The target is a TfoX family protein.

Target sequence: MKRMYDLQMADRIRELLVDHEDVIEKMMFNGLCFMVDDKMLICVTNDDLLCRIGEASAAEELGKGTCRQMIMRGRASKHFVYVPIEAAAHEKDLKYWVGLCLNFNPQAESSKRNK

Starting antibody Fv, numbered sequentially along each chain: VH: QVQLQESGPGLVAPSQSLSITCTVSGFSLTSYSVNWVRQPPGKGLEWLGMIKGLGTTYYNSALKSRLSISKDNSKSQVFLKMNSLHTDDTARYYCARDEYMNMAYWGQGTTVTVSS VL: DIVLTQSPASLSASVGETVTITCRASGNIIFFLAWYQQKQGKSPQLLVYYADLLEDGVPSRFSGSGSGTQYSLKINSLQPDDFGSYYCQHTFPPKTFGGGTKLEIK

Folding the sequences together gives this model.
Amino acid sequence: MKRMYDLQMADRIRELLVDHEDVIEKMMFNGLCFMVDDKMLICVTNDDLLCRIGEASAAEELGKGTCRQMIMRGRASKHFVYVPIEAAAHEKDLKYWVGLCLNFNPQAESSKRNK
Amino acid sequence: QVQLQESGPGLVAPSQSLSITCTVSGFSLTSYSVNWVRQPPGKGLEWLGMIKGLGTTYYNSALKSRLSISKDNSKSQVFLKMNSLHTDDTARYYCARDEYMNMAYWGQGTTVTVSS
Amino acid sequence: DIVLTQSPASLSASVGETVTITCRASGNIIFFLAWYQQKQGKSPQLLVYYADLLEDGVPSRFSGSGSGTQYSLKINSLQPDDFGSYYCQHTFPPKTFGGGTKLEIK
Repeated sequence: MKRMYDLQMADRIRELLVDHEDVIEKMMFNGLCFMVDDKMLICVTNDDLLCRIGEASAAEELGKGTCRQMIMRGRASKHFVYVPIEAAAHEKDLKYWVGLCLNFNPQAESSKRNK
Repeated sequence: QVQLQESGPGLVAPSQSLSITCTVSGFSLTSYSVNWVRQPPGKGLEWLGMIKGLGTTYYNSALKSRLSISKDNSKSQVFLKMNSLHTDDTARYYCARDEYMNMAYWGQGTTVTVSS
Repeated sequence: DIVLTQSPASLSASVGETVTITCRASGNIIFFLAWYQQKQGKSPQLLVYYADLLEDGVPSRFSGSGSGTQYSLKINSLQPDDFGSYYCQHTFPPKTFGGGTKLEIK
């Protein structure tokens, strides 16, 4: 079976989230997405982490050159960045990105329809 | 090599304003955040605020009305201004650079005494 | 702003003992928690960051742990050089320090 995402990275993220309630894993964005409170937190593909960190953090990280703009339908997303998997190889780097995602998550909009 | 050095007035009268300069070397202020921290004699550390690489500022909520942090990227200088000084503002003032949000590099600090 | 309650405020211990200092946060700080050591008359030095990662050059007898709102710094086999003050810090802005723990030789 062809892999859709980096399995070791997914396990590392799973371990960081072990004390969080209501974590659901879904296949989205050509990878495995971790959902917290019905909101996309972070997604793992074979090559990248898709990090939902909010506009302020995204602008700062893009200014440092540590990540890439997410482009969706020809438009830049203000809240999302792509981080190469190798840039999160060390635990300090993974904790940094997951931490930014967790910090923004309470403010994020749900991926489910409001009903 | 990363270095930070604080420079301040030493002695300031109550009700006046404090201005301290943090001069940095070994890194660009456009790429790193710089924090201000103070420590009154014999007491603990108090975070005052920070300025991020793109210029966004955050302040200690209790002191925000009296604080202003700014910088000049081309001069490698960060500035702290505090208005309406009180004798309780007597402290050693530090600047420190973030590394992954943690204050890994500190200046030696400069002592400011607020006294008549 | 997050309030950090650090305990104990002071602690006496002998060389070779193991001590634990605790830090409780007023809300979930994830793992944005650092520990600093400050010797008399010196600038603070980072020991532990992201709750449990050891800064380069810090002896392995130091360790951090915790998550959510409860964090600890453990110092195994105290050395003479370990006496001084210790501070926890919530590192995501706005940042805050704990009140400090003074570790003295018994």

All structures and binding effects described here come from computation, and none has been measured.

## Mutant 1

Light-chain Y49->W and L53->E replace a tyrosine that grazes target K92 and a leucine lying against target E91, K92 and K95. Predicted binding is greatly reduced, so the starting design remains the current lead. No reliable complex is modelled. Glutamate may be repelled by target E91 despite the nearby lysines, but its effect cannot be separated from the tryptophan's.

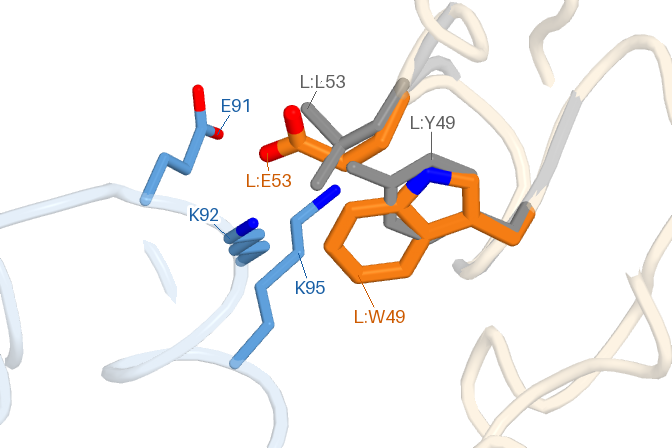
Light-chain Y49->W and L53->E are overlaid on the lead's pose, with old side chains gray, new ones orange and target E91, K92 and K95 blue. Throughout, dashed lines are the polar contacts of just the one model drawn; a bond that most other predictions lack is treated as absent in the text.

## Mutant 2

In CDR-L1, light-chain F31->V and F32->L replace two rings, the first touching target K95, V98 and G99, the second G99. The mutant is far inferior by the score. Its placement is uncertain, though one or both smaller side chains may cover this helix less well.

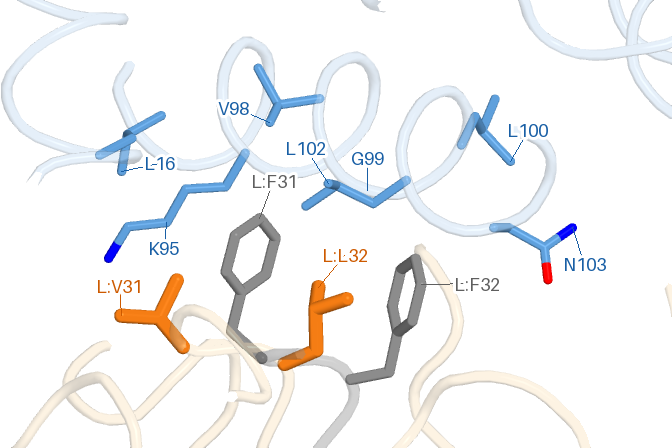
Light-chain F31->V and F32->L are shown with target K95, V98, G99 and L102.

## Mutant 3

Light-chain Y50->K and L53->D put charges into CDR-L2. The tyrosine contacts target K92, K95 and Y96, with a backbone hydrogen bond to K95, and the leucine meets target E91, K92 and K95. Predicted binding is sharply reduced, and no dependable pose emerges. Lysines have long hydrocarbon stems, so this charged target patch may still need nonpolar partners.

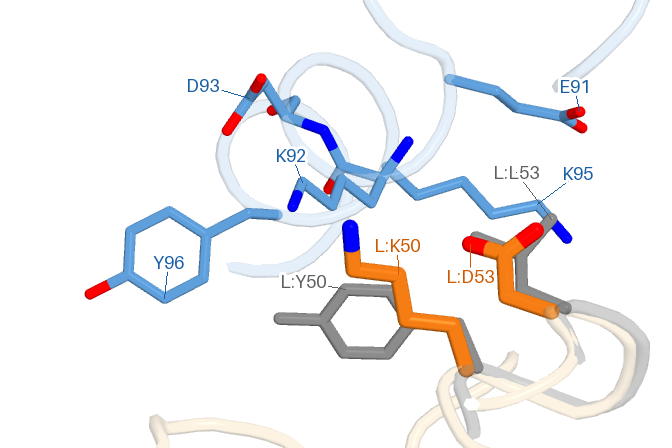
Light-chain Y50->K and L53->D are overlaid on the lead's pose beside target E91, K92, K95 and Y96.

## Mutant 4

Heavy-chain L54->R alters a residue that brushes target A59 and E60, while light-chain L53->N replaces the leucine against target E91, K92 and K95. By the score, the pair is far inferior. The model is too uncertain to show whether arginine reaches target E60. Losing the light-chain leucine's nonpolar contact is one possible cost.

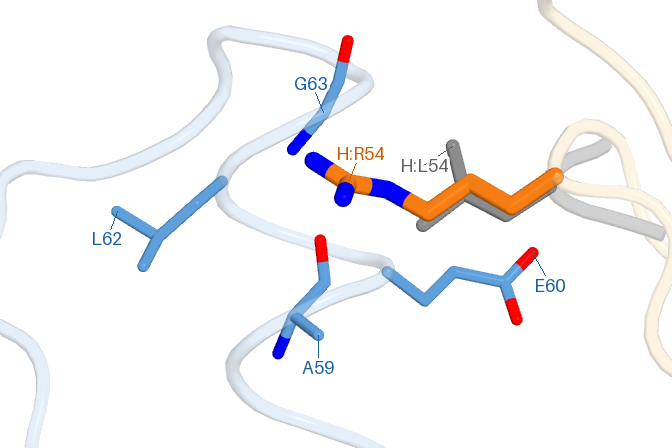
Heavy-chain L54->R is overlaid on the lead's pose near target A59 and E60.

## Mutant 5

Light-chain I30->L reshapes a contact with target L102 and N103, and light-chain Y50->N removes the ring beside target K92, K95 and Y96. A large reduction in predicted binding follows, with no trustworthy bound structure. Small, polar asparagine may be a poor substitute for the ring, although the leucine could also contribute.

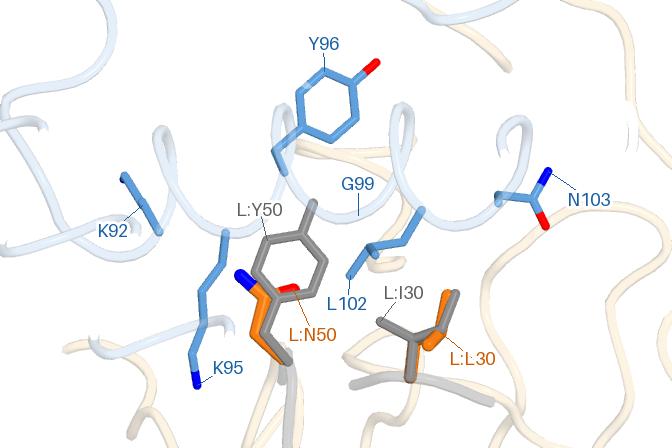
Light-chain I30->L and Y50->N appear with target K92, K95, Y96, L102 and N103.

## Mutant 6

Heavy-chain G53->Y adds a ring where glycine just reaches target E60. Light-chain L53->W enlarges the residue facing target E91, K92 and K95. This mutant is far inferior by the score and cannot be placed reliably. Crowding at either site, or the loss of glycine's backbone freedom, could be responsible.

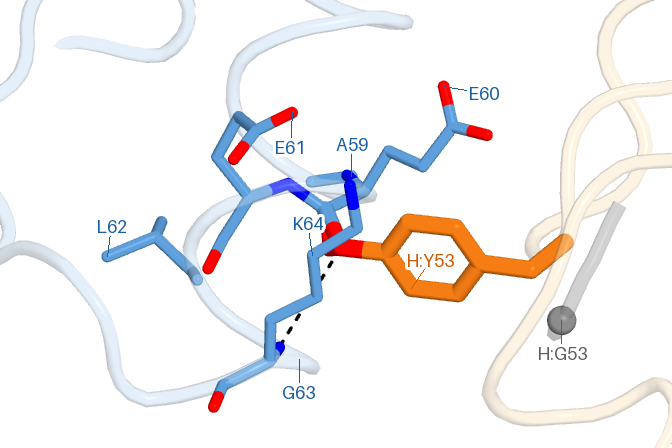
Heavy-chain G53->Y is shown beside target A59 through K64.

## Mutant 7

Light-chain Y50->M and L53->R change the pair that together covers target E91, K92, K95 and Y96. Predicted binding is strongly reduced, and the new contacts are unresolved. Arginine may be repelled by the target lysines, while flexible methionine lacks the ring's flat surface.

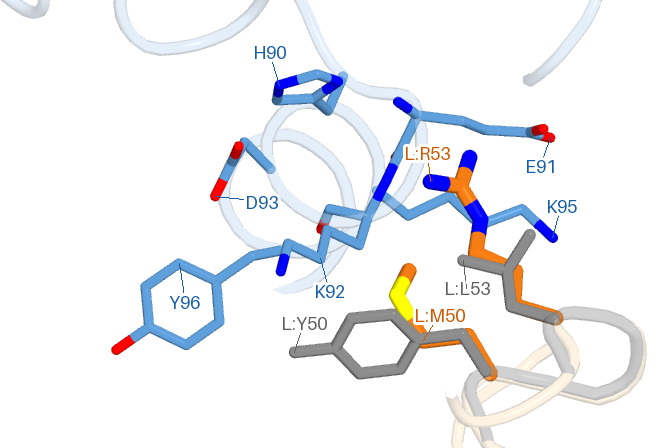
Light-chain Y50->M and L53->R are overlaid on the lead's pose near target E91, K92, K95 and Y96.

## Mutant 8

Heavy-chain S31->Y changes a residue with no consistent target contact. Light-chain Y50->V shortens the side chain against target K92, K95 and Y96. The result is inferior by the score.

The new heavy-chain tyrosine only skims target G63 and K64. The valine keeps the contact and backbone hydrogen bond with target K95 but no longer reaches K92 or Y96. Light-chain F31 gains target L16 and L102, while heavy-chain M101 loses target L100. Valine's shorter reach plausibly contributes to the decline.

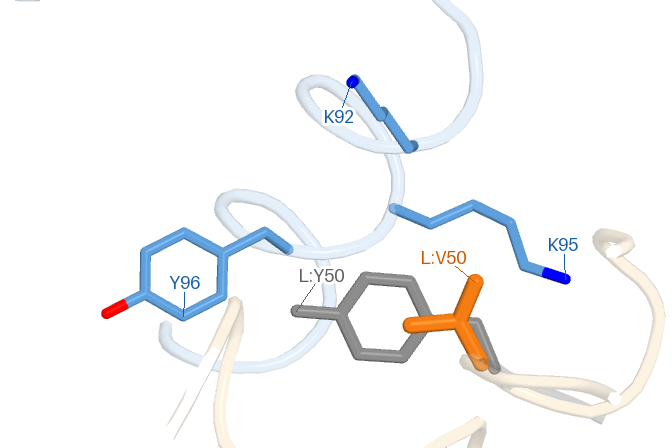
Light-chain Y50->V appears with target K92, K95 and Y96.

## Mutant 9

Light-chain F31->E replaces the ring on target K95, V98 and G99, and light-chain Y49->W enlarges a residue in marginal contact with target K92. Predicted binding is greatly reduced, leaving no credible pose. Burying a charge near target V98 would probably be costly, though the tryptophan may share the blame.

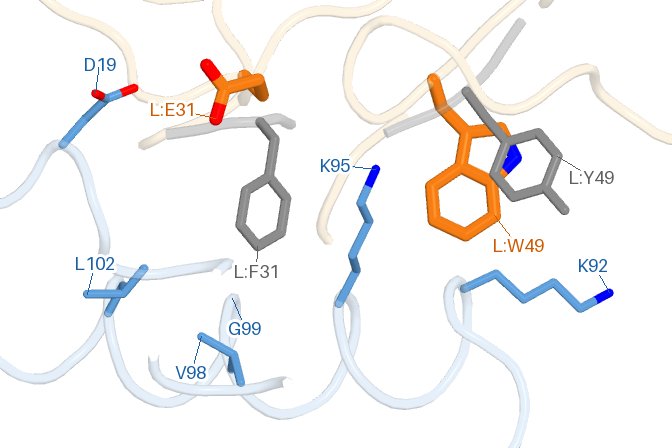
Light-chain F31->E and Y49->W are shown with target K92, K95, V98 and G99.

## Mutant 10

Light-chain F31->K and F32->N put polar side chains in place of the rings covering target K95, V98 and G99. By the score, the mutant is far inferior.

Neither new residue holds a contact, and the antibody shifts. Light-chain I30 leaves target L102 and N103, while the heavy chain gains contacts with target A56, E60 and K64. This suggests that nonpolar contact from CDR-L1 helps hold the light chain in place.

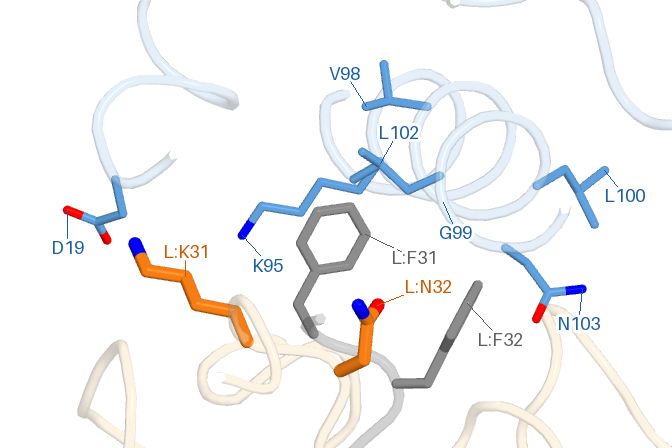
Light-chain F31->K and F32->N appear with target K95, V98, G99 and L102.

## Mutant 11

Heavy-chain L54->K changes a glancing contact with target A59 and E60. Heavy-chain Y100->W replaces the CDR-H3 tyrosine that meets target K92, D93 and Y96 and hydrogen bonds to D93. Predicted binding is heavily reduced, with no reliable structure to explain why. The wider ring may fit poorly near target D93, but the lysine's part is unknown.

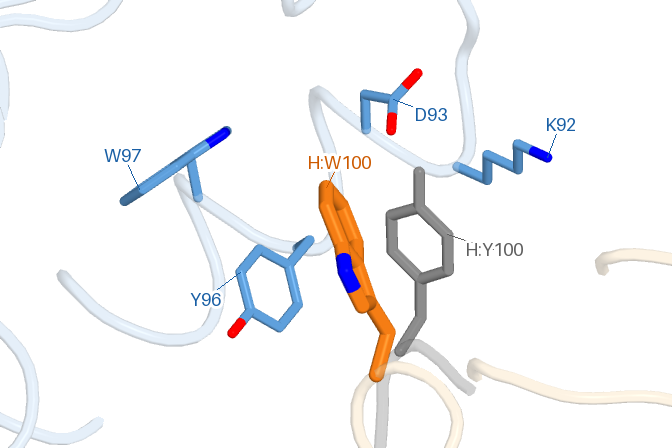
Heavy-chain Y100->W is overlaid on the lead's pose beside target K92, D93, Y96 and W97.

## Mutant 12

Light-chain Y50->I and L53->H replace the two side chains spanning target E91, K92, K95 and Y96. Predicted binding is reduced. Isoleucine touches only target K95, without the backbone hydrogen bond, and histidine keeps target E91 and K92 but loses K95. Light-chain F31 also loses target V98. Thinner coverage of this helix is a likely cause.

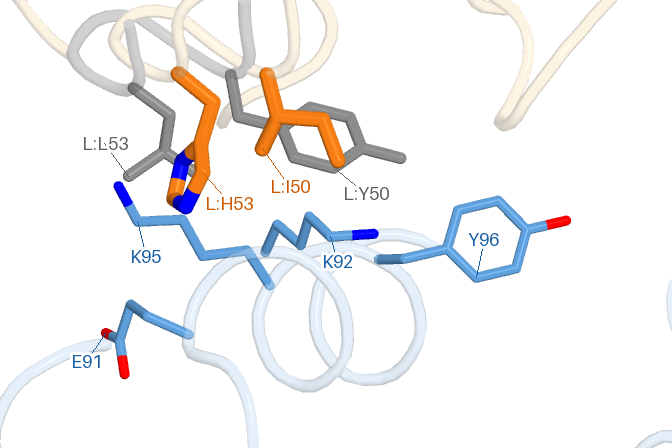
Light-chain Y50->I and L53->H are shown with target E91, K92, K95 and Y96.

## Mutant 13

Heavy-chain K52->M removes a salt bridge to target E60, and light-chain I30->T puts a smaller, more polar residue where isoleucine touches target L102 and N103. Predicted binding is improved, and this mutant becomes the current lead.

Methionine still rests against target E60, which gains backbone hydrogen bonds from heavy-chain G53 and L54. Threonine keeps target L102, while heavy-chain Y100 loses its hydrogen bond to target D93. The new backbone bonds may more than repay the salt bridge, but neither mutation can be credited alone.

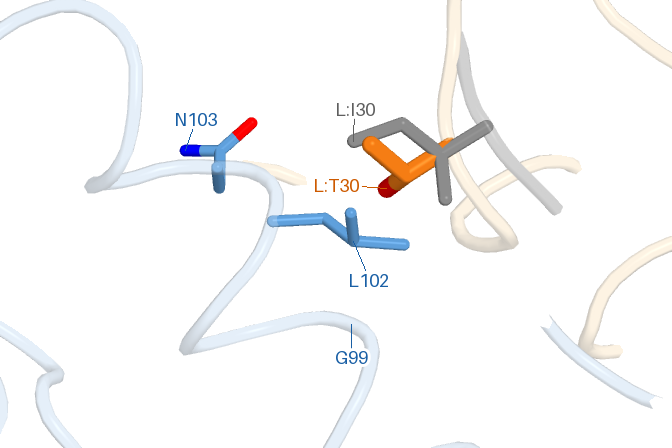
Light-chain I30->T appears with target G99, L102 and N103.

## Mutant 14

In the current lead, heavy-chain S31 grazes target K64 and light-chain F92 lies against target L100 and N103. With heavy-chain S31->G and light-chain F92->L, the mutant is superior by the score, and both mutations are carried forward.

Glycine still only grazes target K64, while leucine meets target G99 in a shifted pose. Heavy-chain Y100 regains target K92 and the hydrogen bond to D93, though light-chain F31 loses target G99 and L102. The benefit may come from reseating the interface as a whole.

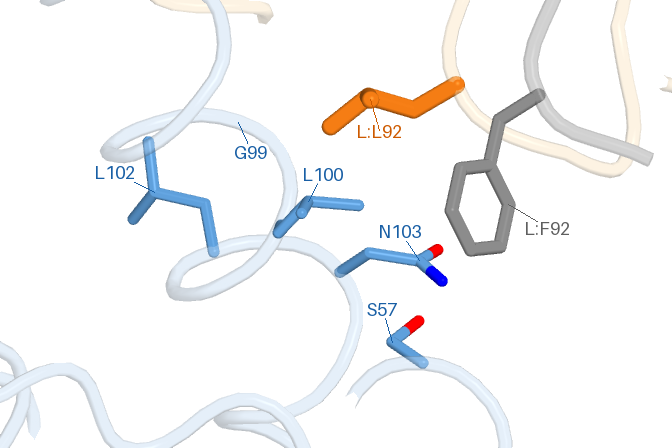
Light-chain F92->L is shown with target G99, L100, L102 and N103.

## Mutant 15

Light-chain F31->S removes the ring now touching target L16, K95 and V98, and light-chain F32->L replaces the one on target G99 and L102. Predicted binding is greatly reduced. The pose moves, serine makes no lasting contact, and leucine retains only target G99. Serine is probably too small and polar for the patch around target L16 and V98.

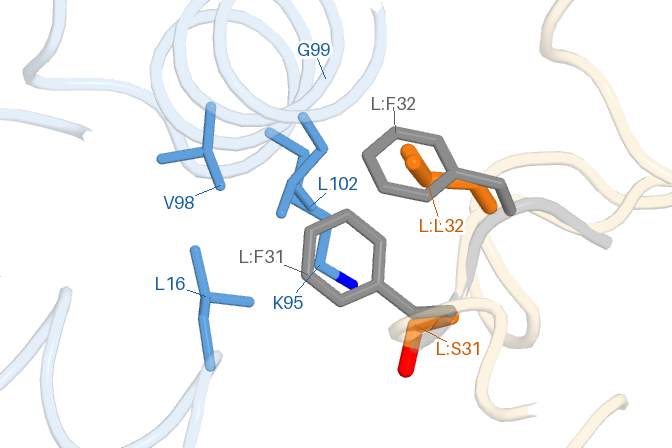
Light-chain F31->S and F32->L appear with target L16, K95, V98, G99 and L102.

## Mutant 16

Heavy-chain D98->E lengthens a CDR-H3 residue with no regular target contact, and light-chain F32->L replaces the ring against target G99 and L102. Predicted binding is improved, making this the current lead.

Leucine keeps both contacts, while glutamate still has no steady partner on the target. Light-chain Y49 gains target K92, and light-chain L92 moves from target G99 to L102 and N103. The contacts do not reveal which mutation helps. Since leucine is tolerated here, losing light-chain F31 is the likelier problem in mutants 2 and 15.

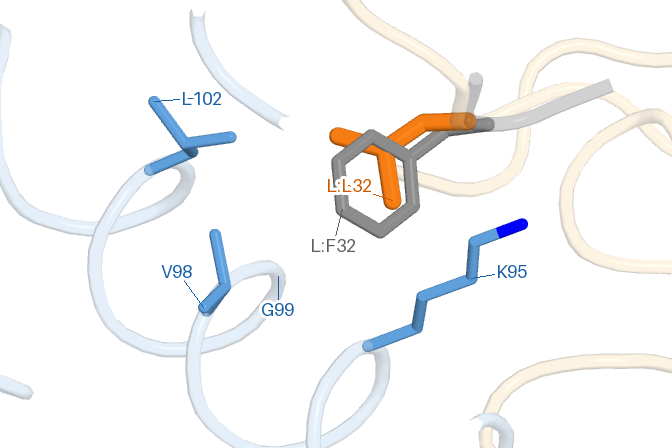
Light-chain F32->L is shown with target K95, V98, G99 and L102.

## Mutant 17

Heavy-chain L54->F changes a residue that contacts target A59 and E60, with a backbone hydrogen bond to E60. Heavy-chain Y100->R replaces the tyrosine on target K92, D93 and Y96. Predicted binding is essentially unchanged, and the current lead stays.

Phenylalanine preserves the leucine's interactions. Arginine forms a salt bridge with target D93 and still touches Y96, but not K92. The charge pair may offset the lost ring contact.

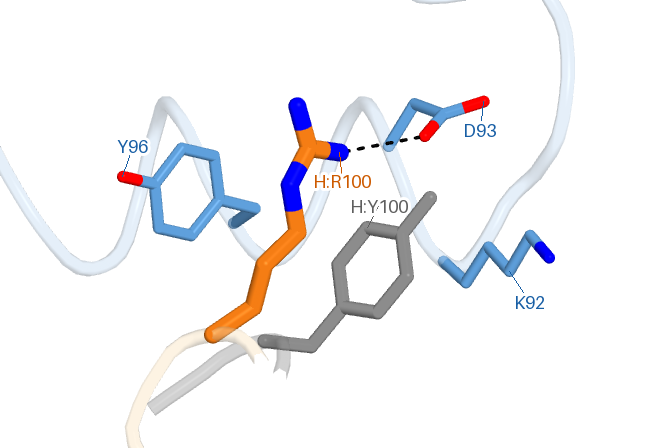
Heavy-chain Y100->R appears with target K92, D93 and Y96.

## Mutant 18

Light-chain Y50->F removes the hydroxyl from the ring against target K92, K95 and Y96, and light-chain P93->A changes a faint contact with target N103. The mutant is about level with the current lead by the score and is not kept.

Phenylalanine retains the tyrosine's contacts, including the backbone hydrogen bond, while alanine has no persistent contact. The ring therefore seems to matter more than its hydroxyl.

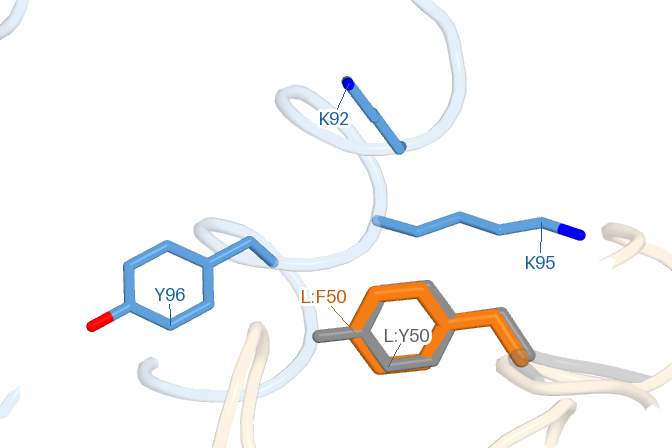
Light-chain Y50->F is shown with target K92, K95 and Y96.

## The design and its interface

Mutant 16 is the best design overall, with predicted binding greatly improved over the start and a confidently modelled interface. It carries heavy-chain S31->G, K52->M and D98->E, and light-chain I30->T, F32->L and F92->L.

Final sequence: VH: QVQLQESGPGLVAPSQSLSITCTVSGFSLTGYSVNWVRQPPGKGLEWLGMIMGLGTTYYNSALKSRLSISKDNSKSQVFLKMNSLHTDDTARYYCAREEYMNMAYWGQGTTVTVSS VL: DIVLTQSPASLSASVGETVTITCRASGNITFLLAWYQQKQGKSPQLLVYYADLLEDGVPSRFSGSGSGTQYSLKINSLQPDDFGSYYCQHTLPPKTFGGGTKLEIK

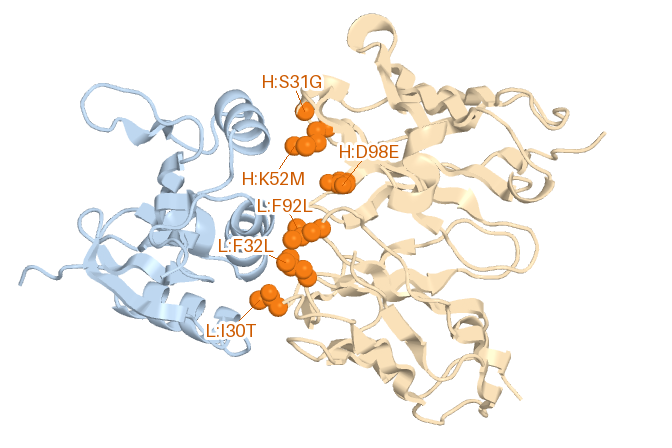
The whole final complex is shown with the target pale blue, the binder pale orange and side chains that differ from the start as orange spheres.

The predictions favor aromatic and nonpolar coverage of the target helix from E91 to N103, although paired mutations make each position's role an inference. Light-chain F31 appears central, covering target L16, K95 and V98. Light-chain position 50 does best with tyrosine or phenylalanine against target K92, K95 and Y96, alongside light-chain L53 on target E91 and K92. Near target L102, smaller residues suffice: light-chain T30, L32 and L92.

Polar contacts complete the modelled interface. Heavy-chain position 100 suits tyrosine or arginine, which can bond to target D93 while touching Y96. Target E60 can be held by CDR-H2 backbone hydrogen bonds beside heavy-chain M52, with no need for a salt bridge. Light-chain D52 pairs with target K95, and light-chain N28, S67 and G68 hydrogen bond to target D19, though none of these positions is varied.

The predictions argue against small or charged replacements for light-chain F31, nonaromatic residues at light-chain position 50, and charged, polar or bulky replacements for light-chain L53. Mutants that offer the target's lysines new acidic partners at the expense of these nonpolar contacts are consistently far inferior by the score.